# Side-chain replacements in a minibinder against a fungal malonyltransferase

The target is [acyl-carrier-protein] S-malonyltransferase from Fungi incertae sedis.

Target sequence: MGKDLYDAYPVARQVVDEADEALQGTLKHVMFEGSQEDLTRTENAQPAILTTSIAMLRVLESERGFKVEESCKYALGHSLGEYSALVATKAVGLQDAVKLVRLRGEAMTEAVTNKATAMSALVVRPGKLEALVKAVDEIKATLPGGELAEIANVNSSFQVVISGTVRGVDHASRVLQAQKIAARAVDLPVSAPFHCSLMQSAADAMKEALKDIQFKKPTIDVISNVTARPITKIEDISDLLVRQVTGAVQWHTSIGYLRDQQNVHDYISFGPGKVLANLLRKEYPLDFVKTVTTAEDIQQWTL

Starting binder, the initial baseline: SIDYRAMSREELEAAIDDKLESLRRGEDVDDNAKAAAQIFDAMLNMGPEGIQNALELVADMPGLGEDYYEKFLDALEEL

Co-folded model of the target and the binder:
Amino acid sequence: MGKDLYDAYPVARQVVDEADEALQGTLKHVMFEGSQEDLTRTENAQPAILTTSIAMLRVLESERGFKVEESCKYALGHSLGEYSALVATKAVGLQDAVKLVRLRGEAMTEAVTNKATAMSALVVRPGKLEALVKAVDEIKATLPGGELAEIANVNSSFQVVISGTVRGVDHASRVLQAQKIAARAVDLPVSAPFHCSLMQSAADAMKEALKDIQFKKPTIDVISNVTARPITKIEDISDLLVRQVTGAVQWHTSIGYLRDQQNVHDYISFGPGKVLANLLRKEYPLDFVKTVTTAEDIQQWTL
Amino acid sequence: SIDYRAMSREELEAAIDDKLESLRRGEDVDDNAKAAAQIFDAMLNMGPEGIQNALELVADMPGLGEDYYEKFLDALEEL
């Protein structure tokens, strides 16, 4: 991950090496020489994605004169990507952020060891997003003790992810399909039930780690996944990041706020994947989405 | 009928691009919506990347119009 960028640009080498130093030499090797299985483990994937995204940004700044505070009004990232947004806006240093997301990945993986858990993506029928959210809350309240189904992500008007115990998620999925709210449920190949109350021990670990972090005011507004709104107080950042571990990623609401209330229709996506950029392009085909995922994308960059 | 489960990932990707183009032109809407649902189901068996491709296929359908999306969703439920 990120080898093309590392080889091509001195600034990318500085970023990757700085992140690797913060993790005591345990990151760069996994990014460039590790097996795909090792890199896919969330304790490796989270710092690798963060580092690659920031390396792309720093090279674009150095090579093309890009400046976040001059070209952008808002920054946001999905789940771990909120940490990337905070680094990009200088609210936290890269070395602190990679340590935080390494711990985040470790704590999430270890949070549940004695229950069968699942995450499922629900294909939402047209006009049923609000009904789905309400129905999941109602279903959760009716589950027997020890079972759980909670909204993990609201990614678009047509895709919601639920998280919890296998039985809880399966029951919720079946009820939502019987009610014609969801057309299909797709089991996700994940290691843990991210973004639900089963992640509480990971949230507690992050609360302890975040005590040692002194955040600065972001250079532009950062949208919190939990609130779907700009973070207005520096002292709230830690609490919002803790709440994010067990709370839903309100992606659709965040994009809706930016589009409908702030008139944002132009987006720049940094990082090794195109999933979020493709989601935006497909839901909002009249909006403009640039992606920076390779060294070639930087070479082709125009403002 | 076409056996999408026998296709490689590259063949499924080409088949879906063809069906999405036909739907965009309004060609054979019922048959192409059913084919897209069958391709979705085949993709779910292609490991984590196939699951991601299947979810991206769902994301394509609303942009083709609500009528096509409803036909696709109805075909998914029948599988």
């Amino acid at each position: 991950m990120g080898k093309d960028l590392y080889d091509a640009y001195p600034v990318a080498r500085q970023v990757v090496d700085e992140a690797d130093e913060a993790l005591q030499g345990t990151l760069k090797h996994v990014m460039f020489e590790g097996s795909q299985e090792d890199l896919t483990r969330t304790e490796n994937a989270q710092p690798a994605i963060l580092t690659t995204s920031i390396a792309m940004l720093r090279v674009l700044e150095s090579e093309r004169g890009f400046k976040v505070e001059e070209s952008c009004k808002y920054a946001l990232g999905h789940s771990l990507g909120e940490y990337s947004a905070l680094v990009a806006t200088k609210a936290v240093g890269l070395q602190d952020a990679v340590k935080l997301v390494r711990l985040r990945g470790e704590a999430m993986t270890e949070a549940v060891t004695n229950k069968a858990t699942a995450m499922s993506a629900l294909v939402v029928r047209p006009g049923k997003l609000e009904a789905l959210v309400k129905a999941v809350d109602e279903i959760k309240a009716t589950l027997p003790g020890g079972e759980l189904a909670e909204i993990a992500n609201v990614n678009s008007s047509f895709q919601v992810v639920i998280s919890g115990t296998v039985r809880g998620v399966d029951h919720a999925s079946r009820v939502l399909q019987a009610q014609k709210i969801a057309a299909r449920a797709v089991d996700l190949p994940v290691s843990a039930p991210f973004h639900c109350s089963l992640m509480q021990s990971a949230a507690d670990a992050m609360k302890e780690a975040l005590k040692d972090i002194q955040f600065k005011k972001p250079t532009i507004d950062v949208i919190s996944n939990v609130t779907a709104r700009p973070i207005t107080k520096i002292e709230d950042i830690s609490d919002l990041l803790v709440r994010q571990v067990t709370g839903a990623v309100q992606w659709h609401t965040s994009i809706g706020y930016l589009r409908d209330q702030q008139n944002v229709h132009d987006y720049i996506s940094f990082g090794p994947g195109k999933v979020l950029a493709n989601l935006l392009r497909k839901e909002y085909p009249l909006d403009f989405v640039k992606t920076v995922t390779t060294a070639e994308d930087i070479q082709q960059w125009t403002l | 009928s076409i056996d999408y489960r026998a296709m490689s990932r590259e063949e499924l990707e080409a088949a879906i691009d063809d069906k999405l183009e036909s739907l965009r032109r309004g060609e054979d809407v019922d048959d192409n919506a059913k084919a897209a649902a069958q391709i979705f189901d085949a993709m779910l068996n292609m490991g984590p990347e196939g699951i991601q491709n299947a979810l991206e296929l769902v994301a394509d359908m609303p942009g083709l119009g609500e009528d096509y999306y409803e036909k696709f969703l109805d075909a998914l439920e029948e599988l």

All structures and outcomes here are computed predictions, and none has been measured experimentally.

## Trial 1: Q52→I

Q52, in the binder's helix 3, rests against target V275. Should Q52→I be considered a downgrade?

Result: Yes, a large predicted downgrade, with no reliable bound arrangement. Isoleucine branches at its β-carbon and lacks glutamine's polar tip, and either feature may suit this helical site poorly.

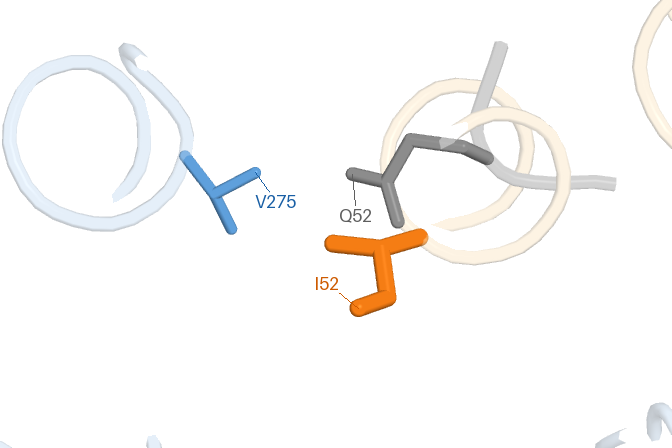
Q52→I beside target V275, with the old side chain gray, the new one orange and the target blue. Here and below, any dashes link polar atoms that lie close in one sampled model; the text goes by what most predictions agree on, which may be fewer bonds.

## Trial 2: L55→Q

Binder L55, in helix 3, nestles against target A121 and V186. Is L55→Q an upgrade or a downgrade?

Result: A severe downgrade is predicted, and the binder's placement becomes uncertain. This nonpolar patch probably cannot repay the cost of stripping water from an amide.

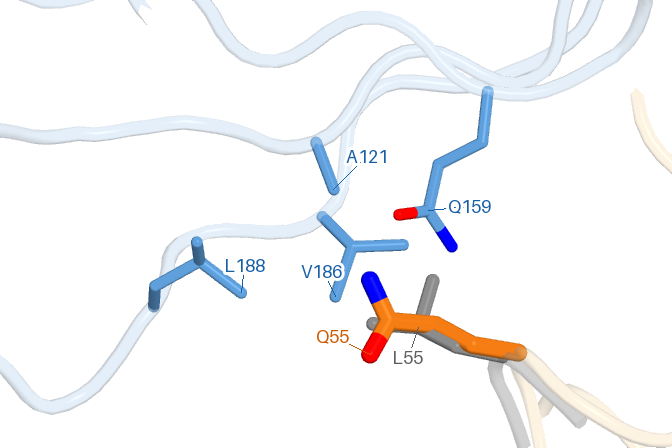
L55→Q with target A121, Q159, V186 and L188.

## Trial 3: S22→R

Binder S22, in helix 1, has no consistent contact with the target. Should we expect S22→R to improve the binder?

Result: No, expect a steep decline. No convincing complex emerges, and the contacts do not explain why.

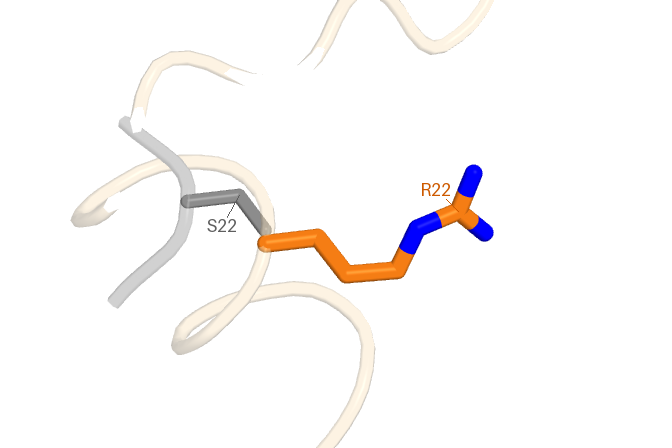
S22→R overlaid on the baseline's pose, with no target residue near enough to draw.

## Trial 4: F40→H

Binder F40, in helix 2, lies against target R184. How does F40→H compare with the baseline?

Result: It is predicted to underperform badly, with no well-defined docking. The smaller, more polar histidine ring may be a poor substitute for phenylalanine against arginine.

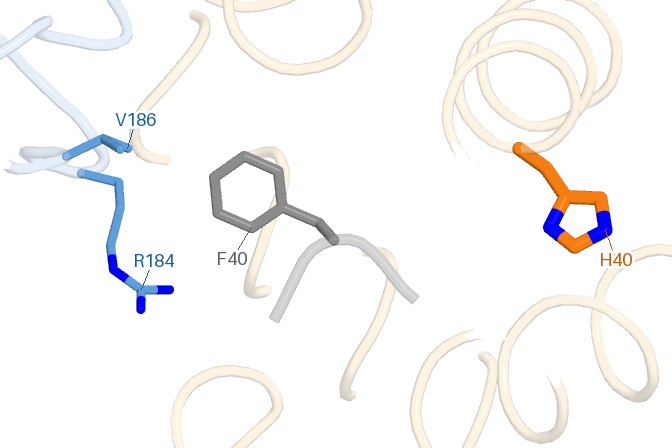
F40→H overlaid on the baseline's pose, with target R184 and V186.

## Trial 5: E66→V

Binder E66, in helix 4, touches target P126. Does E66→V make a weaker or stronger partner?

Result: Apparently neither, as predicted binding is about the same. Valine makes no lasting target contact, which suggests that this touch on P126 contributes little. The baseline keeps E66.

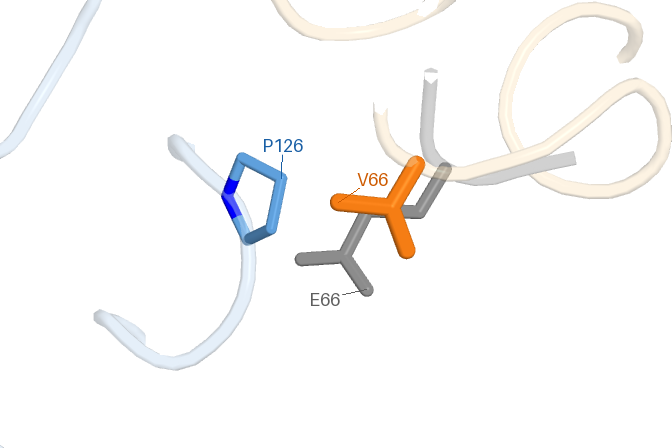
E66→V with target P126.

## Trial 6: E56→Q

Binder E56, in helix 3, makes a backbone hydrogen bond to target K282. Does E56→Q count as a downgrade?

Result: Yes, a large one in the prediction, which cannot place the binder with confidence. Glutamine has the same backbone, so the likelier cause is the loss of negative charge near the target's lysine.

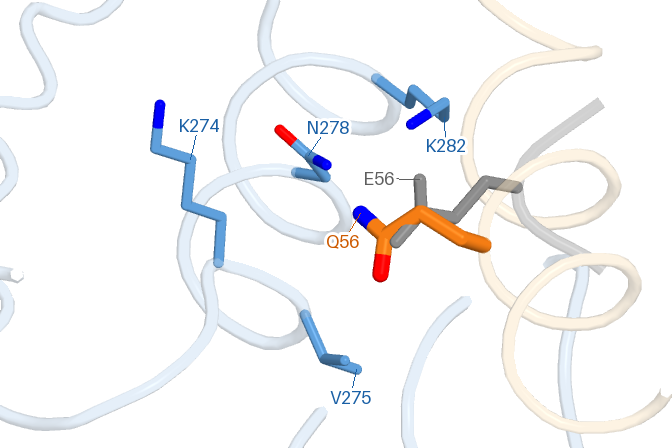
E56→Q with target K274, V275, N278 and K282.

## Trial 7: E70→G

Binder E70, in helix 4, forms a salt bridge with target R125 and leans on P126. Is E70→G an upgrade or a downgrade?

Result: Neither; it is a predicted sideways move. Both contacts disappear, so they seem dispensable, perhaps because binder D74 and E77 also pair with R125. The starting design remains the baseline.

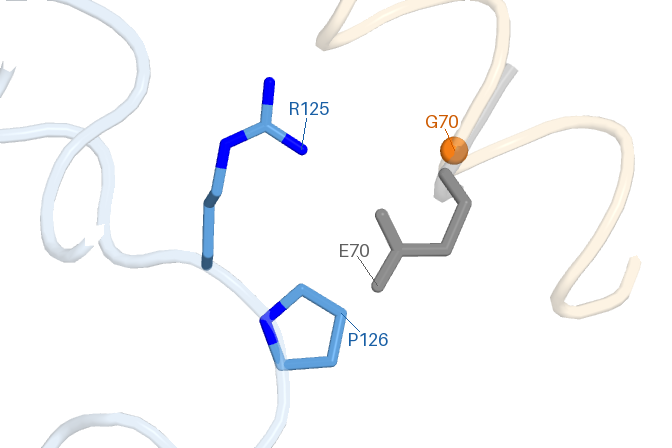
E70→G with target R125 and P126.

## Trial 8: G63→A

Binder G63, in helix 3, makes no regular target contact. If we introduce G63→A, should the binder improve?

Result: Yes, improvement is expected. Alanine only grazes target K282, so the gain may owe more to its greater preference for a helix than to that contact. The baseline now carries A63.

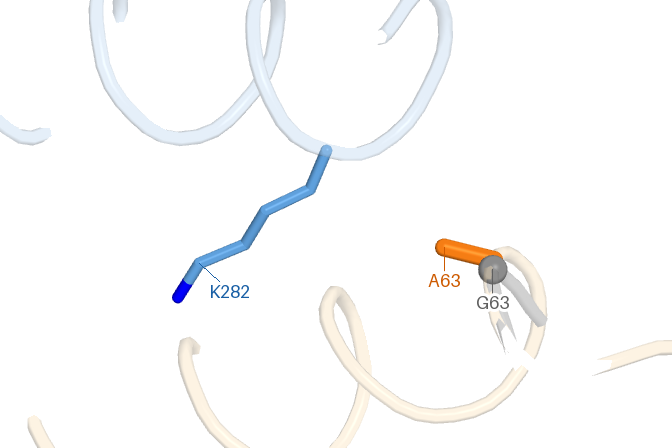
G63→A with target K282.

## Trial 9: E77→K

Binder E77, in helix 4, forms salt bridges with target R125 and K180 and touches A183. How does E77→K fare against the baseline?

Result: It is predicted to fall far short. Lysine loses these contacts and puts a positive charge near target K180, probably turning attraction into repulsion.

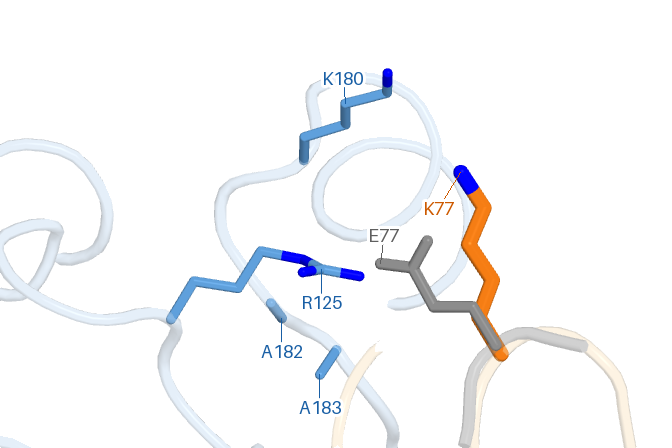
E77→K with target R125, K180, A182 and A183.

## Trial 10: Y69→F

Binder Y69, in helix 4, hydrogen-bonds to the backbone of target V124 and sits against P126 and F158. Is the Y69→F variant a weaker or stronger partner?

Result: Weaker, the prediction suggests. Phenylalanine retains both ring contacts but has no hydroxyl, so the missing hydrogen bond is the likely cost.

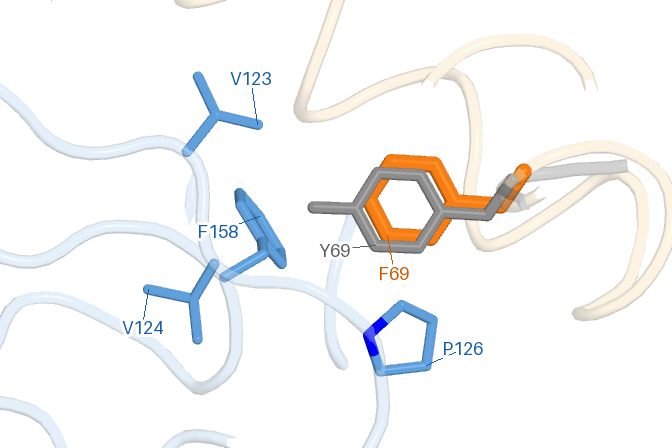
Y69→F with target V123, V124, P126 and F158.

## Trial 11: E70→D

In the baseline, binder E70 still pairs with target R125 and touches P126. Should E70→D be regarded as a downgrade?

Result: Yes, a predicted downgrade. The shorter aspartate loses the salt bridge and only brushes P126. Binder L73 gains contact with that proline, while binder Q52, E56 and E66 lose their contacts with target V275, K282 and P126, respectively. Since glycine is tolerated here without a salt bridge, this wider rearrangement is the more plausible cause.

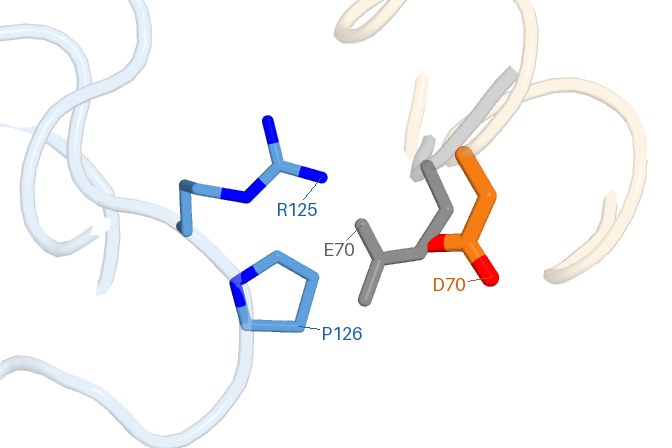
E70→D with target R125 and P126.

## Trial 12: Y69→W

Binder Y69 offers its hydroxyl to the target's V124 backbone and its ring to P126 and F158. Is Y69→W an upgrade or a downgrade?

Result: A large predicted downgrade. Tryptophan trades those contacts for one with target V123. Binder L73 picks up target P126, but binder Q52 leaves target V275, and target K282 loses its hydrogen bond from binder E56 and its packing with binder D60. The bulkier ring probably shifts the binder as well as forfeiting the hydroxyl's bond.

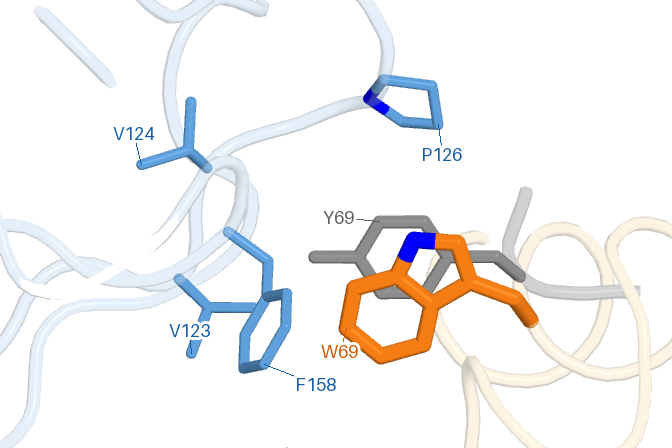
Y69→W with target V123, V124, P126 and F158.

## Trial 13: D74→R

Binder D74, in helix 4, forms a salt bridge with target R125. Would we expect an improvement from D74→R?

Result: No, expect a sharp decline. Arginine finds no stable partner on the target. Reversing the charge removes the bridge and probably makes this face of the helix less attractive to R125.

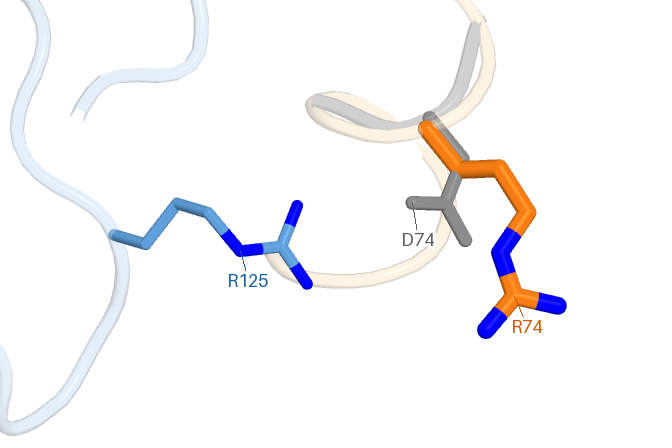
D74→R with target R125.

## Trial 14: Q52→V

The baseline's Q52 still meets target V275 from helix 3. How does Q52→V affect the binder?

Result: It is predicted to underperform by a wide margin. Valine makes no sustained target contact. Like isoleucine, it is nonpolar and β-branched, so lost polarity or a less stable helix may matter more than the V275 contact itself.

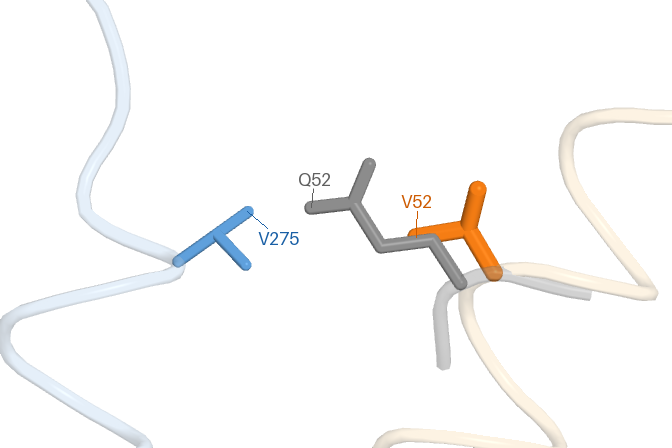
Q52→V with target V275.

## Trial 15: M46→H

Binder M46 lies in a loop and has no persistent target contact. Does M46→H give a weaker or stronger partner?

Result: Stronger, according to the prediction. Histidine does not engage the target either, so the contacts leave the gain unexplained. H46 joins A63 in the baseline.

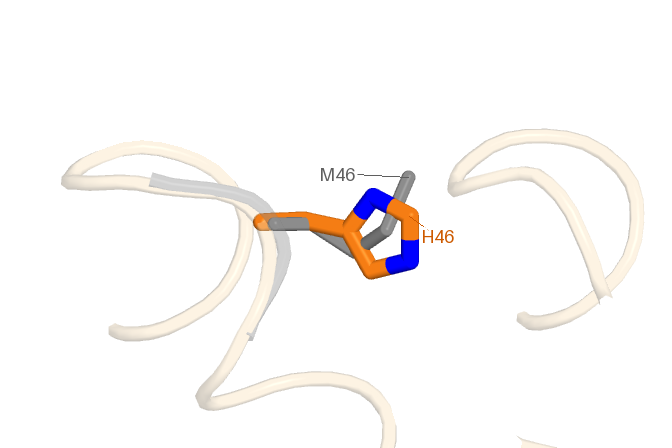
M46→H, with no target residue near enough to draw.

## Trial 16: P62→Y

Binder P62, in helix 3, rests on target F158. Is P62→Y a downgrade from the baseline?

Result: No, it is a predicted upgrade, and the replacement is kept. Tyrosine retains target F158 and also reaches S157 and E283. Binder A63 settles against target K282, although binder R24 now brings a like charge near that lysine. Binder Q52 loses target V275, and binder E56 loses both the hydrogen bond and a salt bridge it makes with K282 in the baseline. The broader aromatic contact, perhaps helped by removing proline from a helix, seems to outweigh these costs.

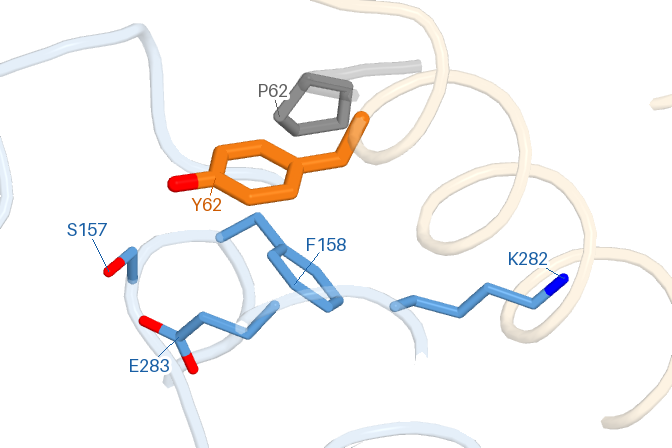
P62→Y with target S157, F158, K282 and E283.

## M46→H/P62→Y/G63→A

The best design overall combines these three replacements, and its predicted interface ranks far above that of the start.

Final sequence: SIDYRAMSREELEAAIDDKLESLRRGEDVDDNAKAAAQIFDAMLNHGPEGIQNALELVADMYALGEDYYEKFLDALEEL

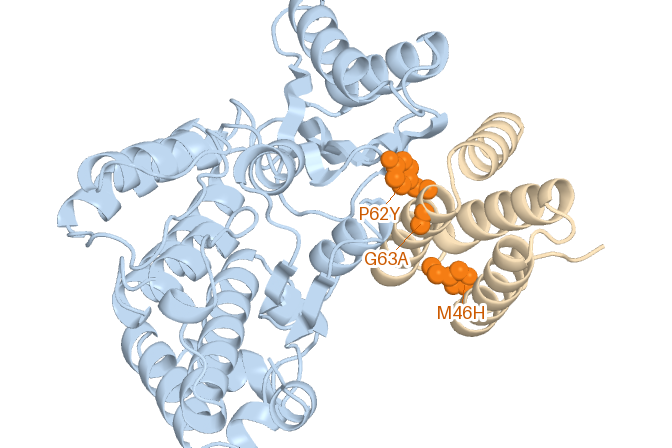
The whole final complex, with the target pale blue, the binder pale orange and the M46→H/P62→Y/G63→A side chains as orange spheres.

## What this target wants from a binder

The predictions favor a nonpolar center supplied by helices 2 and 3. Binder L55 covers target A121 and V186, and binder F40 meets target R184 and V186; a more polar replacement at either position fares much worse. Binder L44, P48, I51, V58 and A59 extend this surface, though no trial tests them.

Tyrosine is favored at two positions around target F158. At binder position 62 it spreads over more of the target than proline does. At position 69 it also hydrogen-bonds to the target's V124 backbone, which neither phenylalanine nor tryptophan manages.

The target's basic residues call for acidic partners: binder D74 and E77 facing target R125, with E77 also reaching K180. Glutamate is preferred to glutamine at binder position 56, even though its contacts are absent from the final complex. Binder E66 and E70 appear less important, tolerating valine and glycine respectively, although aspartate at 70 does worse.

Positions with little or no final contact matter too. The predictions favor keeping binder S22 and Q52 and placing histidine at 46, while alanine at 63 helps even when it scarcely reaches the target. They argue against polar groups in the nonpolar center, charge reversals at 74 or 77, extra bulk at 69, nonpolar β-branched residues at 52 and arginine at 22.